# Designing an antibody Fv against a putative phage protein from Lauvirus lau218

Target sequence: MTKTILKSNVVSFLENQKNNFTLNFFKKNGERRSIFANFNTPYLSIGSLANPHIIVNSIIDDGIRSVNVNTIDTFSIGNTAYRVI

Starting Fv, with each chain numbered sequentially: VH: QVQLPESGPRLVKPSETLSLTCSVSGESSSIIKESWTWIRQHPGKGLEWIGNIDLDGTTNYSPSLKTRLTISIDTSKNQFYLRLNSATAADTAVYYCARRLLITDEDDGRVKPSVVWGQGTTVTVSS VL: DIVMTQSPLSLPVTPGEPASISCRSSQSLVKSNGYNYLDWYLQKPGQSPQLLIYLASNRASGVPDRFSGSGSGTYFTLKISRVEAEDVGVYYCMQNIETPYTFGQGTKVEIK

This is the structural model for those sequences.
Amino acid sequence: MTKTILKSNVVSFLENQKNNFTLNFFKKNGERRSIFANFNTPYLSIGSLANPHIIVNSIIDDGIRSVNVNTIDTFSIGNTAYRVI
Amino acid sequence: QVQLPESGPRLVKPSETLSLTCSVSGESSSIIKESWTWIRQHPGKGLEWIGNIDLDGTTNYSPSLKTRLTISIDTSKNQFYLRLNSATAADTAVYYCARRLLITDEDDGRVKPSVVWGQGTTVTVSS
Amino acid sequence: DIVMTQSPLSLPVTPGEPASISCRSSQSLVKSNGYNYLDWYLQKPGQSPQLLIYLASNRASGVPDRFSGSGSGTYFTLKISRVEAEDVGVYYCMQNIETPYTFGQGTKVEIK
């Protein structure tokens, strides 16, 4: 089942989840990337109102990554997929 | 390219206030988070953390110095300050400021710390 | 306060040989997020300290791959696979899990 979510609600929604999630987003070069991640990081997220970023623990590549929320097009948690509008 | 010169008097009389300034010069990009720290090193000894301040003004002080210590920042001047009241000979040390940055790699989005220390300034507390 | 204990305190080494430094903490340095809040610093003669390893096992930018960190909880190790002359100085472990942040006593590495 695919649900929709407003871009402005993505960060608060993901932060309220205690589970791992998949993020699909675009890099600066236009390439679409997918990571399996959670918020179990030593760092808190920060960002500007114009370019909010989240800091996530990428489980697959064992790294801490910063993702520009504005570039996330879809994400999934468990069996539920979300499309960002 | 980031530099952290410390400045202040080299000689401080007992009971007076030890005051140091750490100035930031150079450019930093892709900064996610920034924290400023004072560390000291007594003659012939190891490193001792004094305290830190984050950009939001949150401070943490070493319990042994807490009653005499003030750390502050002026972001408009890119300066970071240490004040230690009622100095004694036990405060004789090399004082370092350190800037801990959390930065993002532009290519892969990985987040890494970058820590830069100043060159240190020797403060002697003596009559 | 968390006490950090390094061993050895003095480590004479021969160039080209491996070196190992241990660091023990009086309390666990791992949080529920799975990360160990342990850094390693090197202070070369006449210089300020520089970050080598963060979060127990990650090399800082510009640090050669001959340096590696390992360990978890209360016991940590810094290894240099092949010591070079530029590696001399005093090595410190530091916990940053809780304030006051504390350093080990230092391990002086010298070429012999």

All structures and binding changes here are computed, reflecting a model's assessment of each variant's interface rather than any measurement.

## Trial 1

Problem: Heavy-chain E106 has no steady target contact. If E106->D were the only difference from the template (the best design so far, initially the starting Fv), would predicted binding remain the same?

Solution: Yes, essentially, so the template stays. D106 forms a salt bridge with target K28, but this brings no evident benefit alone.

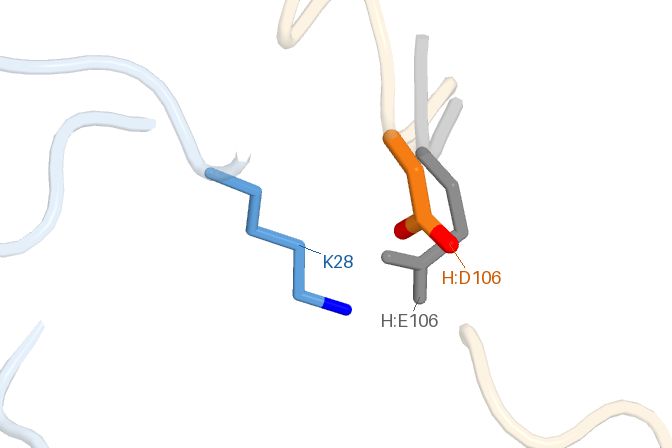
Heavy-chain E106->D beside target K28, with the old side chain gray, the new one orange and target residues blue. Here and below, any dashes link polar atoms that lie close in one sampled model; the description keeps to bonds found in a majority of the models.

## Trial 2

Problem: Heavy-chain K33 has no steady contact, heavy-chain T104 grazes target S66, and light-chain Y54 grazes target Y43. How would you describe the impact of K33->G, T104->V and Y54->G on binding?

Solution: Positive, the model predicts, and all three enter the template. V104 packs against target S66, while neither glycine makes steady contact. Heavy-chain I32 trades target I55 for H53, light-chain L55 gains target L44, and light-chain N33 loses its hold on target N40 and T41. Replacing threonine's hydroxyl with a methyl may improve packing, but no swap is isolated.

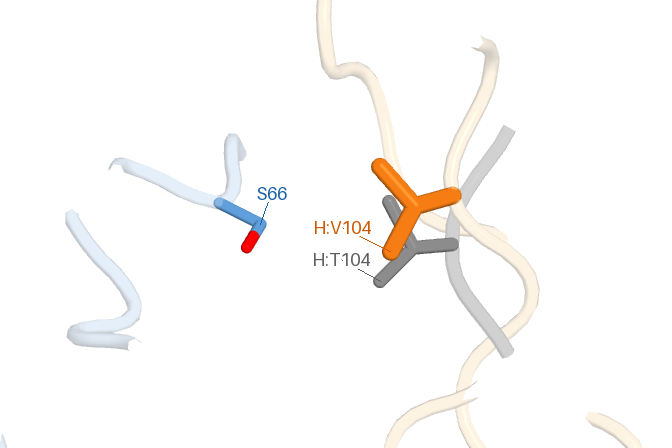
Heavy-chain T104->V beside target S66.

## Trial 3

Problem: Heavy-chain D107 hydrogen-bonds through its backbone to target K27. What would you expect D107->E to do to binding strength, if anything?

Solution: Probably nothing, by the prediction, and the template stays. E107 keeps both the charge and the backbone bond, which presumably tolerates a longer side chain.

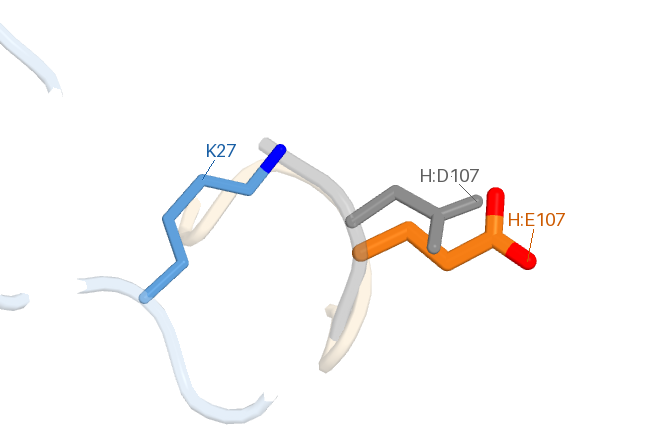
Heavy-chain D107->E beside target K27.

## Trial 4

Problem: Heavy-chain G109, in CDR-H3, shares a backbone hydrogen bond with target S66. Is predicted binding lower or higher after G109->L?

Solution: Higher, and L109 joins the template. It keeps that bond and packs against target F25, K27 and R65. Heavy-chain E106 also settles against target K28, while heavy-chain V111 loses its backbone bond to target I64. Leucine probably helps by covering an aromatic ring and the nonpolar stems of two basic residues, which glycine cannot reach.

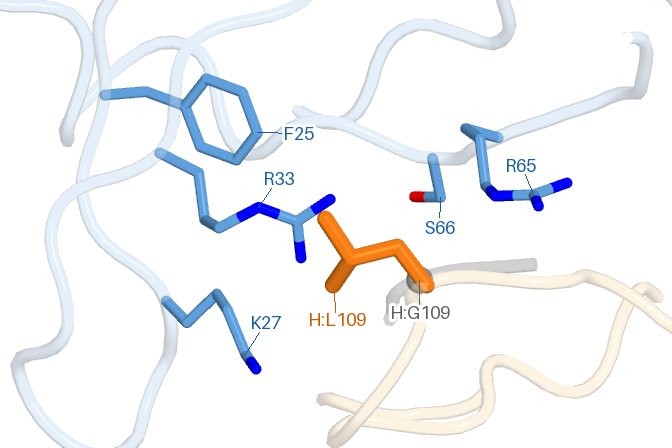
Heavy-chain G109->L among target F25, K27, R65 and S66.

## Trial 5

Problem: Heavy-chain L102 touches target Y43 and I55, heavy-chain V104 touches target S66, and heavy-chain L109 covers the target's F25 patch. Light-chain Y37 rests on target P42. Do L102->H, V104->A, L109->Y and Y37->F make this Fv a weaker binder?

Solution: Yes, far weaker in the model, so the template stays. H102 loses target I55, A104 only grazes target S66, and F37 retains target P42. Y109 keeps its patch and adds hydrogen bonds to target R33 and D61. Lost packing may outweigh those bonds, or tyrosine may be too bulky.

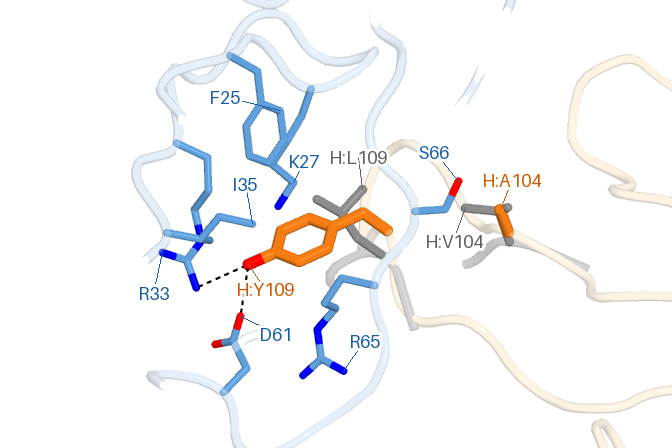
Heavy-chain L109->Y and V104->A near target F25, R33, D61 and S66.

## Trial 6

Problem: Heavy-chain L102 lies against target Y43 and I55. If L102->V were the only difference from the template, would predicted binding remain the same?

Solution: Yes, about the same, and the template keeps leucine. V102 touches both partners, though heavy-chain E106 stops packing against target K28. A smaller aliphatic side chain apparently suffices.

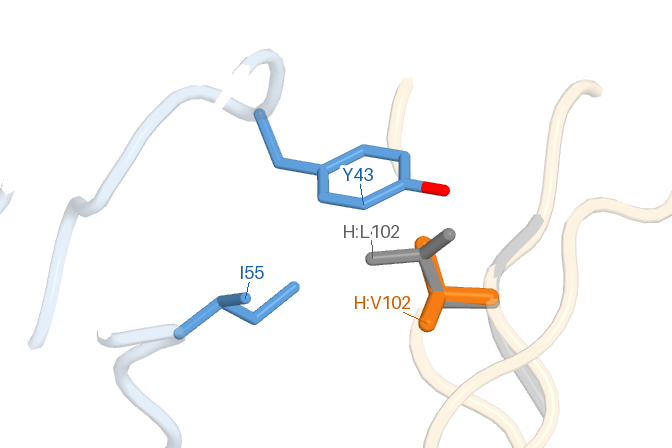
Heavy-chain L102->V beside target Y43 and I55.

## Trial 7

Problem: Heavy-chain G33 has no steady contact, and heavy-chain E106 rests on target K28. Heavy-chain D108 bonds through its backbone to target R65, which heavy-chain R110 touches despite their like charges. How would you describe the impact of G33->A, E106->D, D108->T and R110->K?

Solution: Positive for predicted binding, and all four enter the template. D106 adds a salt bridge to its packing against target K28, while the other three positions' contacts are unchanged. The bridge may help, but E106->D alone was neutral earlier, so the credit is uncertain.

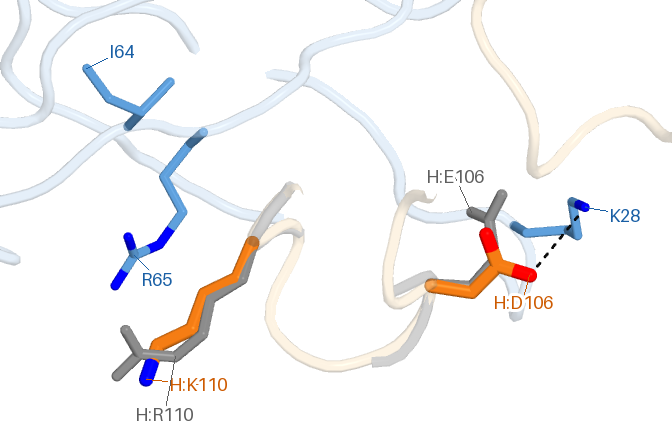
Heavy-chain E106->D and R110->K near target K28, I64 and R65.

## Trial 8

Problem: Heavy-chain K110 lies against the similarly charged target R65. What would you expect K110->P to do to binding strength?

Solution: The prediction is a large weakening, so the template stays. P110 still touches target R65, but the pose shifts. Heavy-chain S29 loses its hydrogen bond to target K28, and heavy-chain D106 its packing there, although other contacts form. Proline's rigid backbone probably reshapes the loop, outweighing any relief from repulsion.

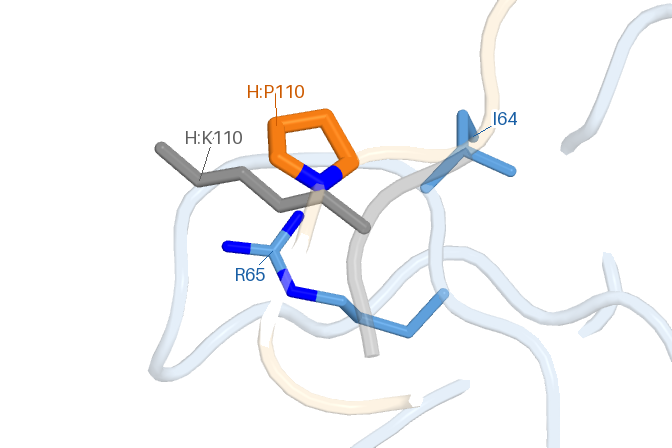
Heavy-chain K110->P beside target I64 and R65.

## Trial 9

Problem: Heavy-chain S29 hydrogen-bonds to target K28. Heavy-chain E34 rests on target Y43, which heavy-chain P113 grazes. Heavy-chain D107 makes a backbone bond and salt bridge to target K27, near target E31. Do S29->L, E34->M, D107->Y and P113->L make a weaker binder?

Solution: Yes, predicted binding is much weaker, and the template stays. The model cannot place this variant reliably, so its contacts offer no explanation. Removing polar partners of the two target lysines is one possible cause.

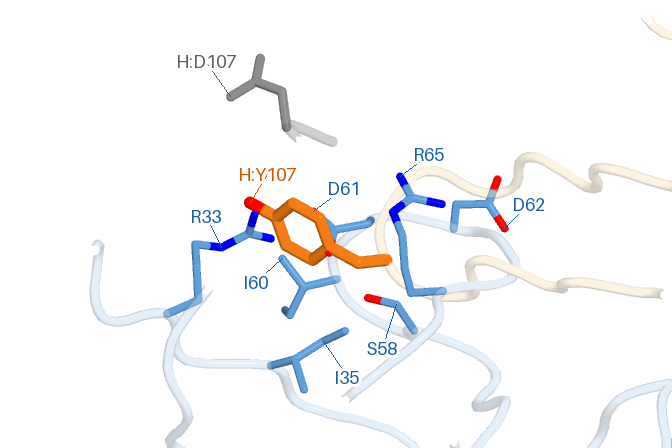
Heavy-chain D107->Y, overlaid on the template's pose, with target R33, D61 and R65.

## Trial 10

Problem: Heavy-chain D107 pairs with target K27. Light-chain Y35 touches target T41 and P42, and light-chain Y37 touches the same proline. With only D107->E, Y35->F and Y37->E, would predicted binding remain the same?

Solution: No, it would decrease, so the template stays. E107 keeps the backbone bond but loses the salt bridge, F35 retains both contacts, and E37 only brushes target P42. A carboxylate probably suits proline less than an aromatic ring does, though the lost bridge may also matter.

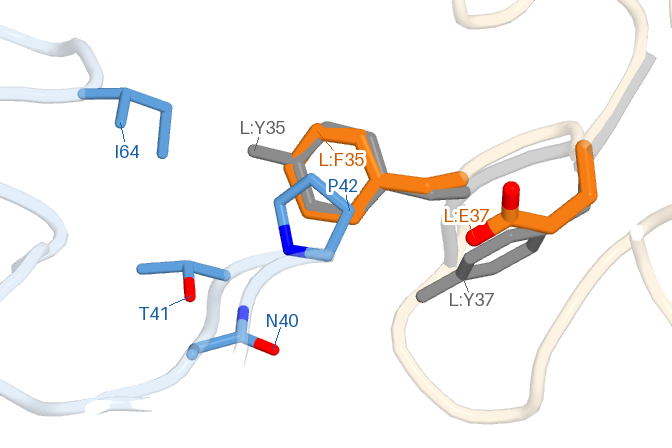
Light-chain Y35->F and Y37->E near target T41 and P42.

## Trial 11

Problem: Heavy-chain S29 bonds to target K28, heavy-chain D56 grazes target I46, and heavy-chain L109 covers the target's F25 patch. Light-chain N33 skims target N40 through P42. How would you describe the impact of S29->N, D56->N, L109->M and N33->D?

Solution: Negative for predicted binding, and the template stays. N29 and N56 make no steady contact, M109 loses target K27, and D33 still only skims its loop. Light-chain Y35 also loses target T41. Reduced contact with the target lysines may contribute.

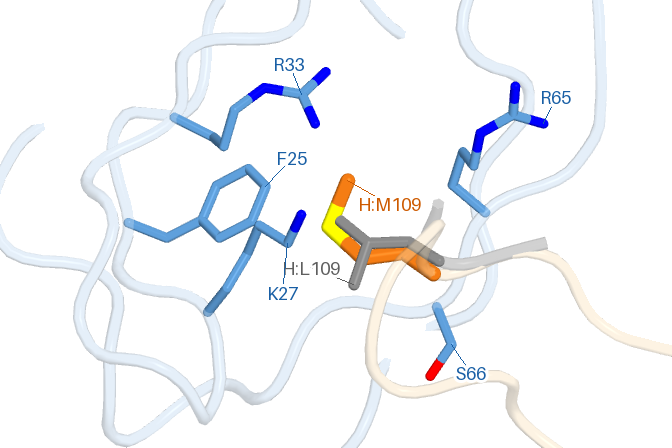
Heavy-chain L109->M among target F25, K27, R65 and S66.

## Trial 12

Problem: Heavy-chain D56, D106, T108 and V111 respectively graze target I46, pair with target K28, bond to target R65 and touch target I64. Is predicted binding lower or higher after D56->N, D106->N, T108->E and V111->L?

Solution: Much lower, so the template stays. N106 loses the salt bridge, and N56 and E108 lack steady contacts. Heavy-chain S29 and L55 release target K28 and I46, respectively. L111 gains target I55 and a backbone bond to target I64, apparently too little to compensate.

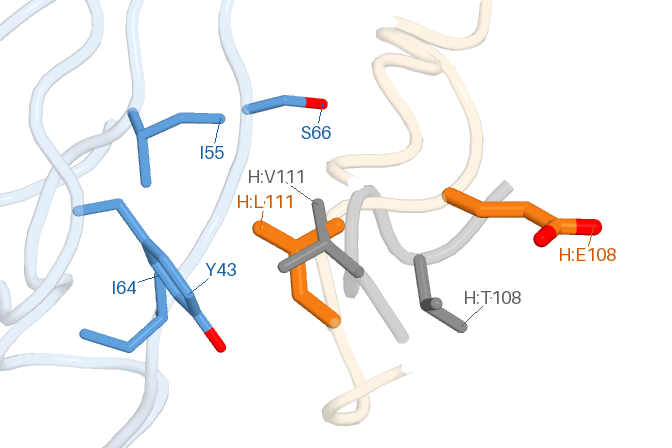
Heavy-chain V111->L and T108->E with target I55, I64 and S66.

## Trial 13

Problem: Heavy-chain V104, D106, L109 and K110 contact the target at S66, K28, the F25 patch and R65, respectively. Do V104->T, D106->E, L109->G and K110->R make a weaker binder?

Solution: Yes, far weaker by prediction, and the template stays. G109 retains only its backbone bond, and E106 only its salt bridge. Heavy-chain S29 loses target K28. T104 still touches target S66, and R110 adds a bond to the backbone of target D61. Given trial 4, losing leucine's packing probably contributes.

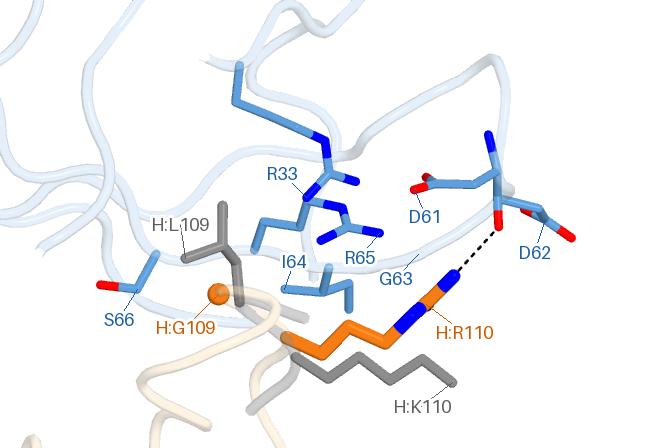
Heavy-chain L109->G and K110->R near target D61, R65 and S66.

## Trial 14

Problem: Heavy-chain D54 grazes target L44, and heavy-chain L55 lies along target L44 through I46. Heavy-chain T108 bonds to target R65, and heavy-chain L109 covers the target's F25 patch. What would you expect D54->I, L55->M, T108->D and L109->Y to do to binding?

Solution: Weaken it greatly, according to the model, so the template stays. I54 still grazes target L44, now M55's only packing partner. D108 loses the backbone bond, and Y109 packs against target S66 instead of R65. Contacts with target K28 also thin. These scattered losses may add up.

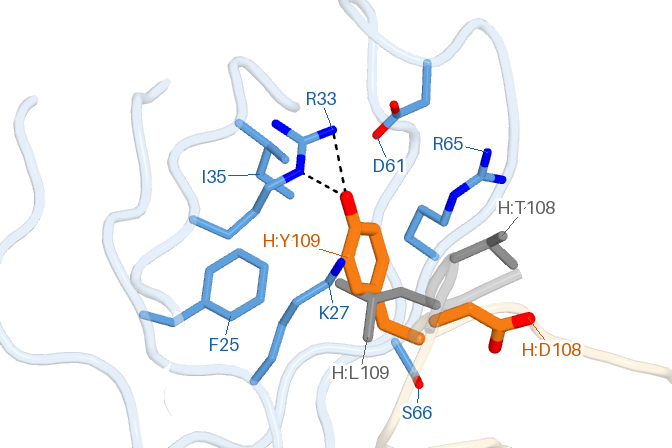
Heavy-chain L109->Y and T108->D near target F25, K27, R65 and S66.

## Trial 15

Problem: Heavy-chain I32, D106 and L109 contact the target at H53, K28 and the F25 patch, respectively. Is predicted binding lower or higher after I32->V, D106->E and L109->G?

Solution: Far lower, and the template stays. V32 retains target H53, but E106 only brushes target K28, and G109 keeps just its backbone bond. Heavy-chain S29 and K110 release target K28 and R65, respectively. Uncovering the patch is again a likely contributor.

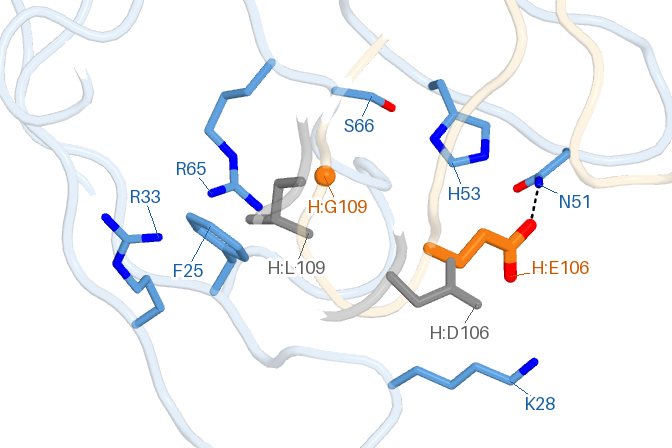
Heavy-chain L109->G and D106->E near target F25, K28, R65 and S66.

## What the predictions favor

The best design, predicted to bind far better than the start: VH: QVQLPESGPRLVKPSETLSLTCSVSGESSSIIAESWTWIRQHPGKGLEWIGNIDLDGTTNYSPSLKTRLTISIDTSKNQFYLRLNSATAADTAVYYCARRLLIVDDDTLKVKPSVVWGQGTTVTVSS VL: DIVMTQSPLSLPVTPGEPASISCRSSQSLVKSNGYNYLDWYLQKPGQSPQLLIGLASNRASGVPDRFSGSGSGTYFTLKISRVEAEDVGVYYCMQNIETPYTFGQGTKVEIK

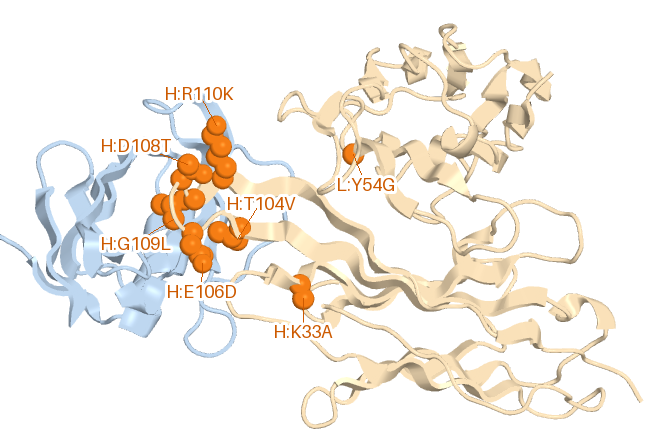
The final complex, with the target pale blue, the binder pale orange and side chains differing from the start as orange spheres.

This design carries heavy-chain K33->A, T104->V, E106->D, D108->T, G109->L and R110->K, plus light-chain Y54->G.

The predictions most clearly favor leucine at heavy-chain 109, covering target F25, K27 and R65 while its backbone bonds to target S66. Aliphatic side chains also appear to suit heavy-chain 102 (leucine or valine), 104 and 111 (both valine), which together meet target Y43, I55, I64 and S66.

Grouped swaps suggest keeping polar partners for target K27 and K28: aspartates at heavy-chain 106 and 107, and serine at heavy-chain 29. They also suggest keeping heavy-chain L55 along target L44 through I46, and aromatic rings at light-chain 35 and 37 against target P42.

The predictions disfavor proline at heavy-chain 110 and glycine at heavy-chain 109. Tyrosine or methionine at heavy-chain 109 and glutamate at light-chain 37 also look unfavorable, though each was tried only alongside other swaps.